The target is the Clp protease protein ClpS from Cytophagia, possibly just one domain of it: MRLSYKEQESVDVLEEVVEEDLCDLVVFNDDVNTFEHVINILMKVCKHSAEQAEQCTLLIHYKGKCTVKHGSFTELRPMCESILDAGITATVM

The starting nanobody, numbered sequentially along its chain: QVQLQESGGGLVQAGGSLTLSCAVSGLYLIYATVGWFRQAPGKEREFVAAIQAILRSTYYTDSVKGRFTISRDNAKNTVFLQMNSLKPEDTAVYYCAAGEMKLRDNVRDPSDYDYWGQGTQVTVSS

Modelled complex:
Amino acid sequence: MRLSYKEQESVDVLEEVVEEDLCDLVVFNDDVNTFEHVINILMKVCKHSAEQAEQCTLLIHYKGKCTVKHGSFTELRPMCESILDAGITATVM
Amino acid sequence: QVQLQESGGGLVQAGGSLTLSCAVSGLYLIYATVGWFRQAPGKEREFVAAIQAILRSTYYTDSVKGRFTISRDNAKNTVFLQMNSLKPEDTAVYYCAAGEMKLRDNVRDPSDYDYWGQGTQVTVSS
């Protein structure tokens, strides 16, 4: 079967267009926020269960940071902004 | 409002035991750092022991390791300091202190504790 090179190029371009970068929302340790505040914000913004938020907060404490959510930049950016508005250091990477 | 109420101090002979209690209201112990400090006459307040419930961590100054045990009772929202093999050098006013646990704090530093009890006297006689 012969496919035209233009049809192959169109398929390749479409695949590249729909491909999304998988990003990580990362929260970092600090010396101003309490465990309780960070736990509550993770539950509110990232929809963590209490157990997930506690485990992530423990990792932030012991390892300096924790990936709290995976997703596209478009999904994670507003979550990151909400965490930053709460006074917690976070980035999408 | 956060309040700390110490009890259990008193006079005891060297080699004896005492249990100090710190009843905490206004903070949940799971999210708190609770510590014991002591101050002998003419000396600065010094760190004795601390507990961080969510981390399941306990801390002790070197001179009390193996003799003192810090623990908690969640149902009573109370922290205990079991003091065994007491020495005259343990004579001091003992203060309970608490703070909301931060992501990074220094449990040995009194400035990390926002709330303090009135103190309870422990006197160890020869």

Every structure and binding outcome here came from prediction, and nothing was measured.

## Round 1: Tyr28→Thr + Met101→Leu

The nanobody's Tyr28, in CDR1, had no lasting contact with the target. Met101, in CDR3, lay against the target's Phe35 and shared a backbone hydrogen bond with it.

Predicted affinity increased, and this design became the reference. Thr28 stayed clear of the target, while Leu101 kept methionine's interactions. The less flexible leucine may suit the aromatic ring, but neither swap was tested alone.

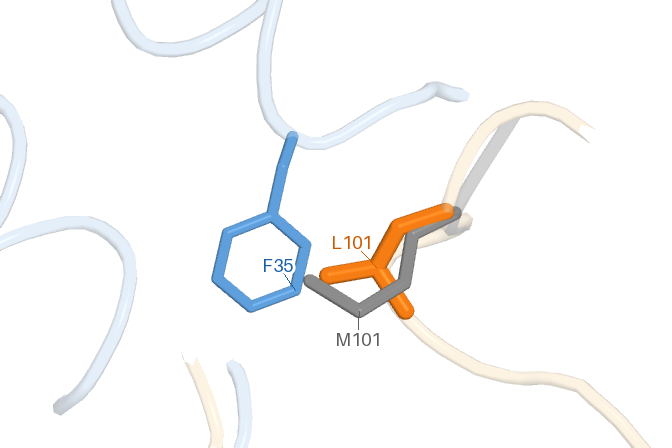
Met101→Leu beside Phe35, with the old side chain in gray, the new one in orange and the target's residues in blue. These views use one predicted model apiece and draw its polar contacts as dashes; the text goes by what most predictions agree on, which may be fewer bonds.

## Round 2: Arg104→His

Arg104, in CDR3, rested against the target's loop residues Asp30 and Asp31.

The swap was computed to be unfavorable. His104 only grazed those aspartates, probably because a short, mostly neutral ring reaches an acidic loop less well than arginine does.

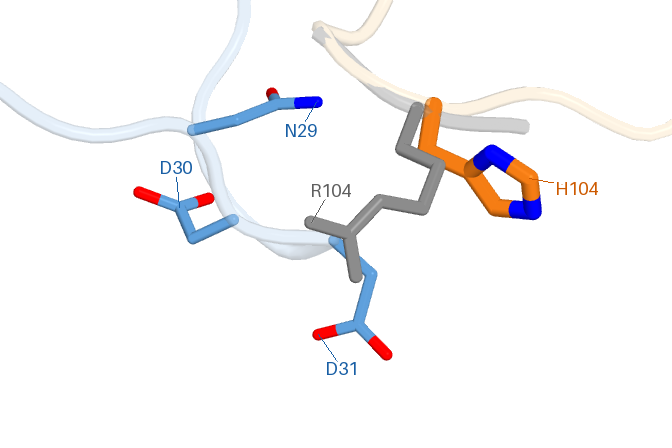
Arg104→His near the target's Asn29, Asp30 and Asp31.

## Round 3: Leu55→Trp + Leu103→Thr + Arg104→His

Leu55, in CDR2, touched the target's Phe35, His61 and Tyr62. Leu103, in CDR3, nestled among the target's Asn29, Asp30, Asn33, Phe35, Val38 and Ile60, its backbone hydrogen-bonded to Asn33 and His61. Arg104 lay along the acidic loop.

The predicted loss was large, and the nanobody could not be placed reliably. His104 alone had cost less, which suggests that crowding at 55, a poorer hydrophobic fit at 103, or both added to the damage.

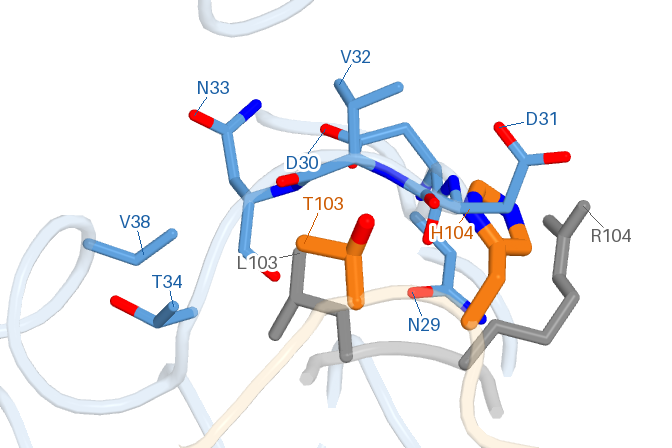
Leu103→Thr + Arg104→His, overlaid on the earlier design's pose, near the target's Asn29 through Thr34 and Val38.

## Round 4: Tyr31→Ser + Ile54→Val

In CDR1, Tyr31 leaned on the target's Glu36 and Ile39 and hydrogen-bonded to its Glu54. The nanobody's Ile54, in CDR2, touched that same glutamate and Phe35.

Predicted affinity decreased sharply. Ser31 made no consistent contact, and Val54 kept only Phe35. Both smaller side chains seemed too short to span this helical surface, though their shares of the loss could not be separated.

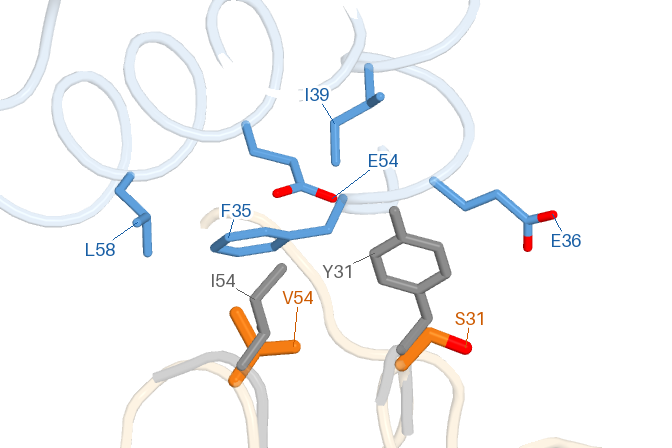
Tyr31→Ser + Ile54→Val facing the target's Phe35, Glu36, Ile39 and Glu54.

## Round 5: Ser57→Glu + Leu103→Val

Ser57, in CDR2, just brushed the target's Tyr62, whereas Leu103 filled the hollow around Phe35, Val38 and Ile60.

The pair scored far below the reference in the predictions, with no dependable binding position. Valine is hydrophobic but shorter and branches next to the backbone, so it may have underfilled the hollow. The new charge at 57 could also have contributed.

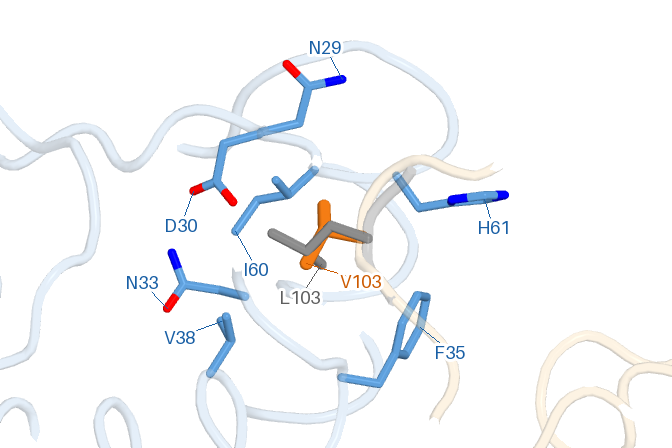
Leu103→Val among the target's Asn33, Phe35, Val38, Ile60 and His61.

## Round 6: Ser57→Lys + Gly99→Ala + Glu100→Lys

Ser57 skimmed the target's Tyr62, and Gly99, in CDR3, had no regular partner. Glu100 touched the target's Thr34, with its negative charge near Glu36.

Predicted affinity was essentially unchanged, and the reference stayed. Lys57 still only skimmed Tyr62, Ala99 stayed off the target, and Lys100 met Thr34 and Glu36 faintly. Any relief from repulsion may have been offset by the looser contact.

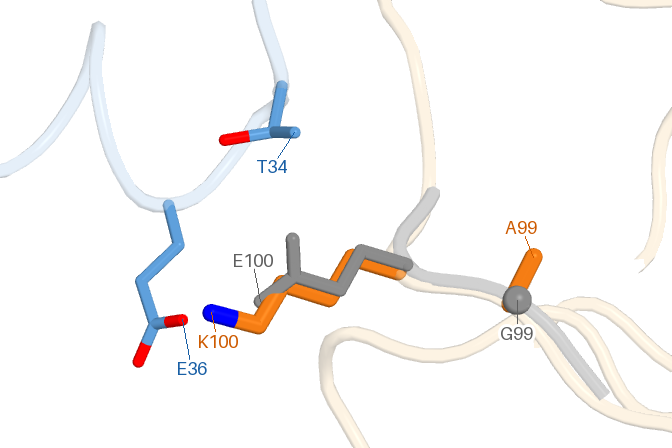
Gly99→Ala + Glu100→Lys near the target's Thr34 and Glu36.

## Round 7: Leu103→Met + Arg104→Asn

Leu103 reached the target's Val38 in the hollow, and Arg104 lay against both Asp30 and Asp31.

The result was a predicted loss. Met103 kept the backbone hydrogen bonds and leaned against His61, but gave up Val38 and Asp30. Asn104 touched only the target's Asp31. A looser fit at either position could account for the decline.

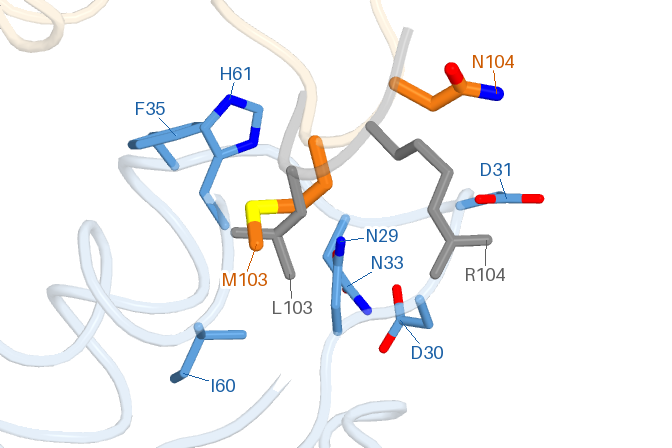
Leu103→Met + Arg104→Asn with the target's Asp30, Asp31, Asn33, Phe35 and His61.

## Round 8: Leu55→Ala + Leu101→Gly + Leu103→Met

All three of these nanobody leucines pressed against the target's Phe35, with Leu55 also reaching His61 and Tyr62.

The combination was computed to be strongly unfavorable, and no trustworthy complex emerged. Met103 had been compatible with a defined interface in round 7, so suspicion fell mainly on alanine and glycine, which offer little hydrophobic cover for an aromatic ring.

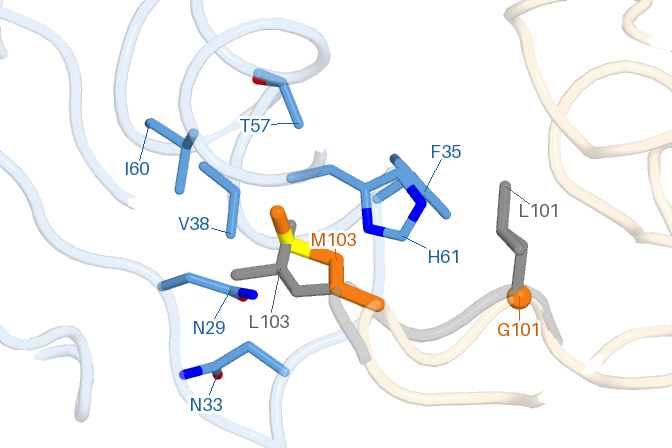
Leu101→Gly + Leu103→Met around the target's Phe35, Val38 and His61.

## Round 9: Ile54→Gly + Leu103→Tyr + Arg104→Ser

The nanobody's Ile54 spanned the target's Phe35 and Glu54, Leu103 occupied the hollow, and Arg104 lined the acidic loop.

Predicted affinity decreased steeply, leaving the nanobody's position uncertain. Glycine and serine removed contact surface, while tyrosine may have been too large for leucine's place. No single swap could be blamed.

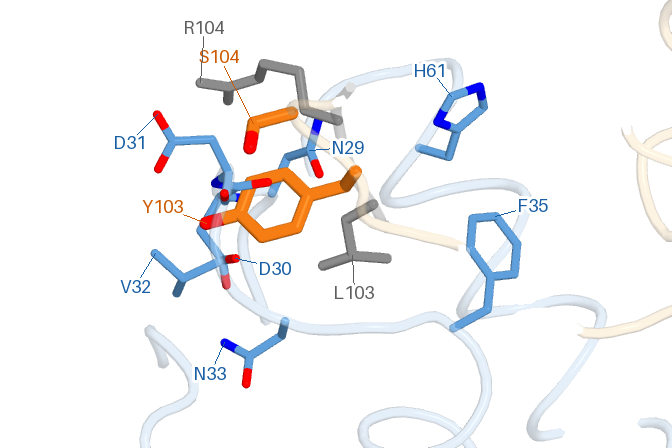
Leu103→Tyr + Arg104→Ser, superimposed on the earlier design's pose, by the target's Asn29 through Asn33, Phe35 and His61.

## Round 10: Tyr31→Trp

Tyr31 laid its ring against the target's Glu36 and Ile39 and hydrogen-bonded to Glu54.

Tryptophan scored below the reference in predicted affinity. It kept Glu36 and Ile39 and added Phe35, but the hydrogen bond vanished and the nanobody's Ile54 lost touch with Phe35. The larger ring apparently gained its contact at a neighbor's expense.

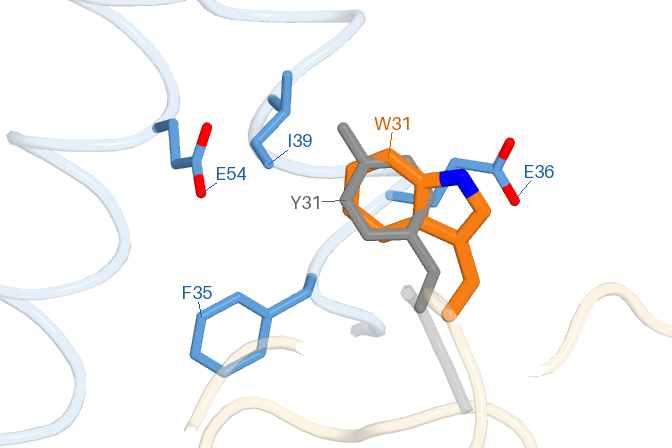
Tyr31→Trp beside the target's Phe35, Glu36, Ile39 and Glu54.

## Round 11: Leu101→Asn

Leu101 met the target's Phe35 through close contact and a backbone hydrogen bond.

Predicted affinity decreased, although Asn101 retained both interactions. Elsewhere, Arg104 picked up the target's Asn29 and Tyr31 slipped off Ile39. Asparagine resembles leucine in shape, so its polar amide was probably a poorer partner for the hydrophobic ring.

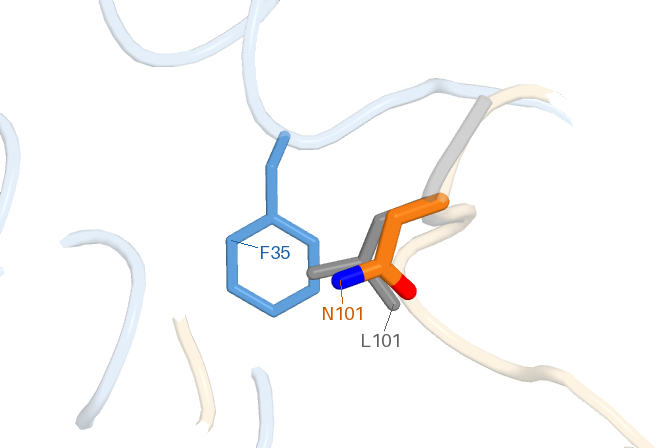
Leu101→Asn next to the target's Phe35.

## Round 12: Leu55→Trp + Leu101→Phe + Leu103→Ser

These leucines together surrounded the target's Phe35, and Leu103 extended to Val38 and Ile60.

A large predicted loss followed, with no credible placement on the target. The bigger rings may have crowded Phe35, and small, polar serine would be expected to leave the hollow unfilled.

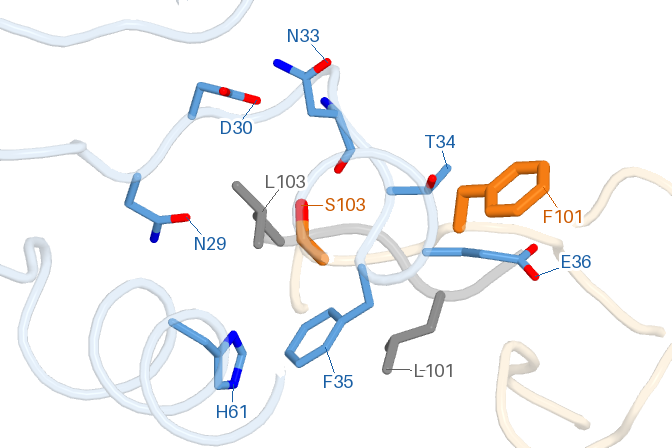
Leu101→Phe + Leu103→Ser, set onto the earlier design's pose, near the target's Asn33, Phe35 and His61.

## Round 13: Tyr31→Phe + Leu55→Glu + Leu101→Ile

Tyr31 hydrogen-bonded to the target's Glu54, Leu55 sat against Phe35, His61 and Tyr62, and Leu101 adjoined Phe35.

The variant was predicted to score far below the reference, and its binding mode was unresolved. Phenylalanine lacks tyrosine's hydroxyl, and glutamate brings a charge into an aromatic patch. Either might have been costly, and isoleucine's effect could not be isolated.

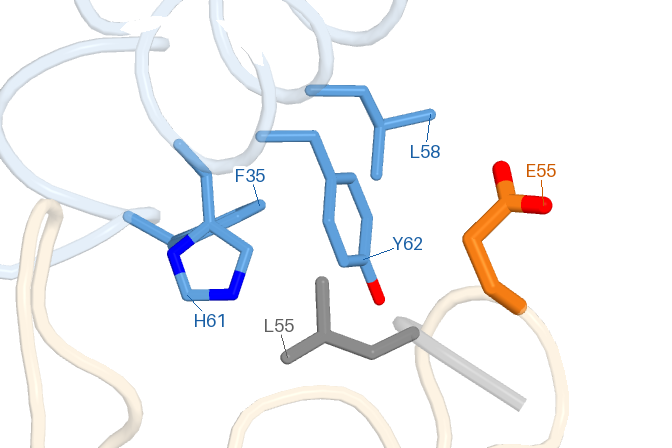
Leu55→Glu by the target's Phe35, Leu58, His61 and Tyr62.

## Round 14: Leu55→Lys + Lys102→Tyr + Leu103→Arg

Leu55 and Leu103 flanked the target's Phe35, while Lys102, in CDR3, lightly touched Asn33, Thr34 and Phe35.

These swaps were computed to be highly unfavorable, and the prediction settled on no reliable arrangement. Long, charged side chains at both leucine sites would likely be costly to bury. Tyr102's part remained unknown.

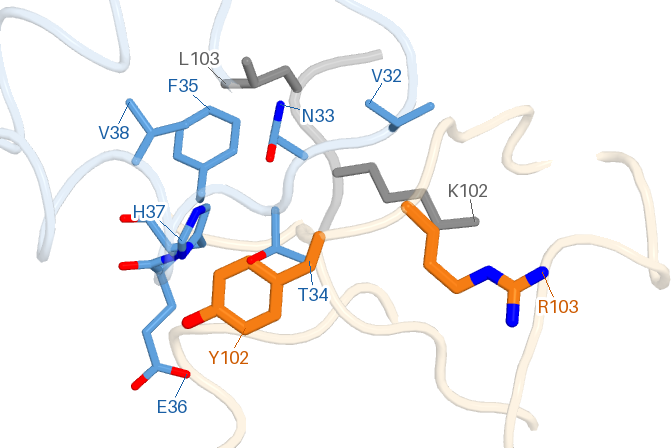
Lys102→Tyr + Leu103→Arg, laid over the earlier design's pose, along the target's Val32 through Val38.

## Round 15: Ile54→Pro + Leu103→Tyr

The nanobody's Ile54 touched the target's Phe35 and Glu54, and Leu103 sat in the hollow with its backbone hydrogen-bonded.

Predicted affinity decreased greatly, and no convincing complex formed. Proline may have distorted CDR2, and tyrosine may have overfilled the hollow, as suspected in round 9.

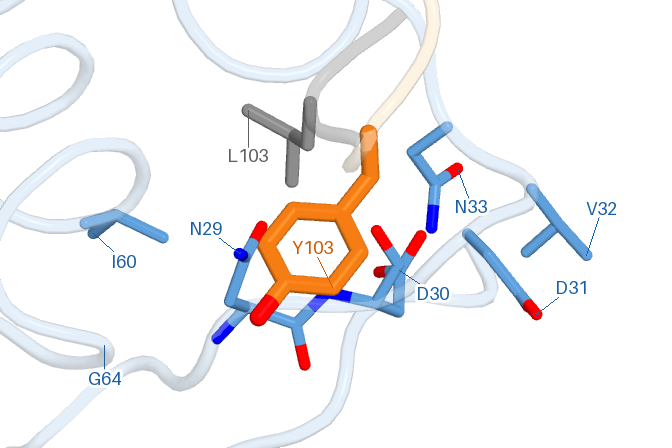
Leu103→Tyr, overlaid on the earlier design's pose, near the target's Asn29 through Asn33, Ile60 and Gly64.

## Round 16: Ile30→Arg

Ile30, in CDR1, made no persistent contact with the target.

This swap brought a predicted gain and gave a new reference. Arg30 formed a salt bridge with the target's Glu54, and Tyr31 now rested against that glutamate as well as hydrogen-bonding to it. A long, positive side chain evidently put an idle position to use without displacing the existing contacts.

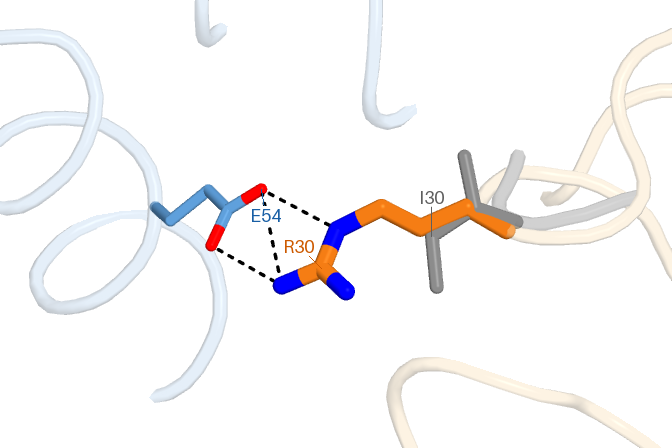
Ile30→Arg beside the target's Glu54.

## Round 17: Tyr31→Arg + Glu100→Gln + Arg104→Thr

Tyr31 engaged the target's Glu36, Ile39 and Glu54, and Glu100 touched Thr34 near Glu36. Arg104 lay against the target's Asp30 and Asp31, now with a backbone hydrogen bond to Asp30.

The predicted loss was severe, and the nanobody's placement became unreliable. Despite the nearby acids, arginine may have been a poor substitute for tyrosine's ring, and threonine may have been too short at 104. Gln100 could not be judged separately.

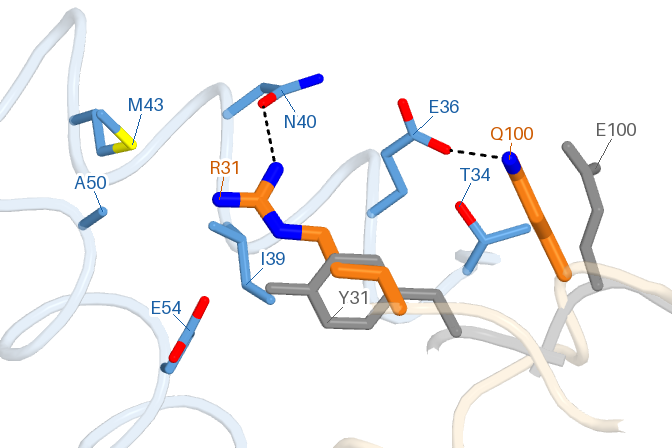
Tyr31→Arg + Glu100→Gln near the target's Thr34, Glu36, Ile39 and Glu54.

## Round 18: Tyr31→Asp

Tyr31 bridged the target's Glu36, Ile39 and Glu54, donating a hydrogen bond to the last.

This single swap was computed to be very unfavorable. The aspartate kept none of those interactions and placed a negative charge near the target's Glu36. Lost surface and repulsion probably worked together.

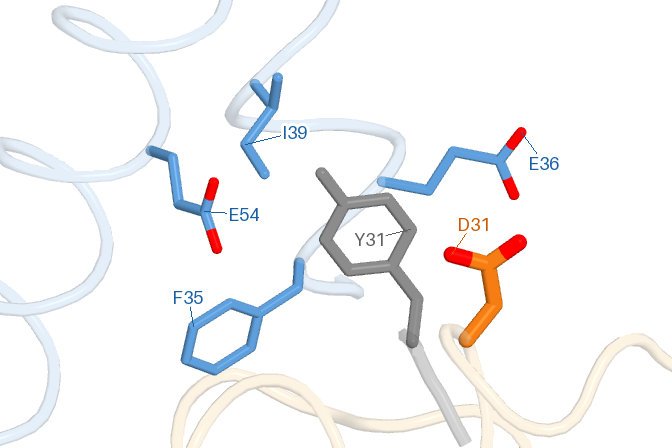
Tyr31→Asp facing the target's Phe35, Glu36, Ile39 and Glu54.

## Round 19: Thr33→Ile + Glu100→Lys + Arg104→Gln

Thr33, in CDR1, had no stable target contact. Glu100 touched the target's Thr34 beside the like-charged Glu36, and Arg104 followed Asp30 and Asp31.

Predicted affinity increased, and all three swaps entered the reference. Lys100 kept Thr34 and formed a salt bridge with Glu36. Gln104 touched the target's Asn29, Asp30 and Asp31 and hydrogen-bonded to Asp30's backbone. Ile33 stayed off the target, and Leu103 lost contact with Ile60.

Turning repulsion into attraction plausibly helped. However, Lys100 had made no such bridge in round 6, alongside different swaps, so the credit belonged to the combination.

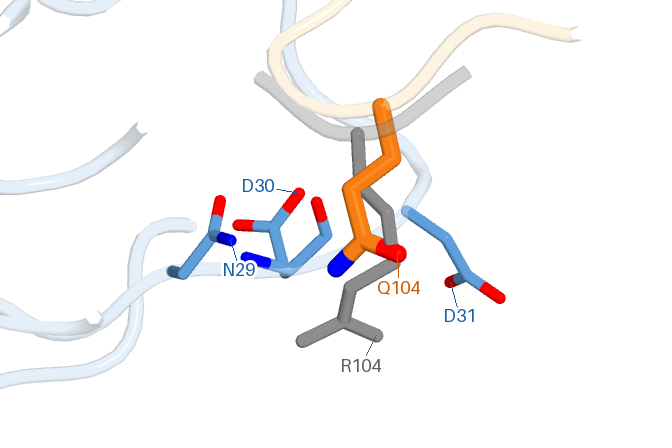
Arg104→Gln with the target's Asn29, Asp30 and Asp31.

## What the predictions favor

The best design carried Tyr28→Thr + Ile30→Arg + Thr33→Ile + Glu100→Lys + Met101→Leu + Arg104→Gln. It scored far above the start in predicted affinity, with a confidently modelled interface.

Its sequence: QVQLQESGGGLVQAGGSLTLSCAVSGLTLRYAIVGWFRQAPGKEREFVAAIQAILRSTYYTDSVKGRFTISRDNAKNTVFLQMNSLKPEDTAVYYCAAGKLKLQDNVRDPSDYDYWGQGTQVTVSS

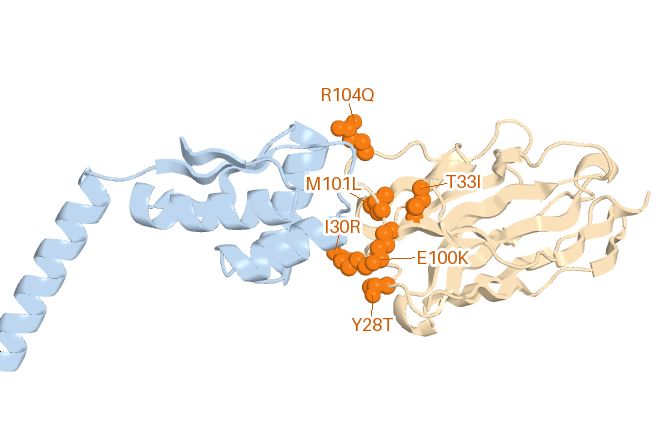
The final complex, with the target in pale blue, the nanobody in pale orange and side chains that differ from the start as orange spheres.

The predictions favor medium-sized hydrophobic side chains around the target's Phe35, supplied by the nanobody's Ile54, Leu55, Leu101 and Leu103. CDR3 adds backbone hydrogen bonds to the target's Asn33, Phe35 and His61. Every variant that replaced Ile54, Leu55 or Leu103 fared worse, though always with other swaps present.

At nanobody position 31, they favor tyrosine, whose ring meets the target's Glu36 and Ile39 while its hydroxyl reaches Glu54. Around this core, they favor positive charges that reach the target's glutamates: Arg30 for Glu54 and, less certainly, Lys100 for Glu36. Position 104 appears to need a long polar side chain, such as arginine or glutamine, along the target's Asp30 and Asp31.

They argue against shrinking or enlarging the core side chains, putting polar or charged groups against Phe35, and bringing a negative charge near the target's Glu36.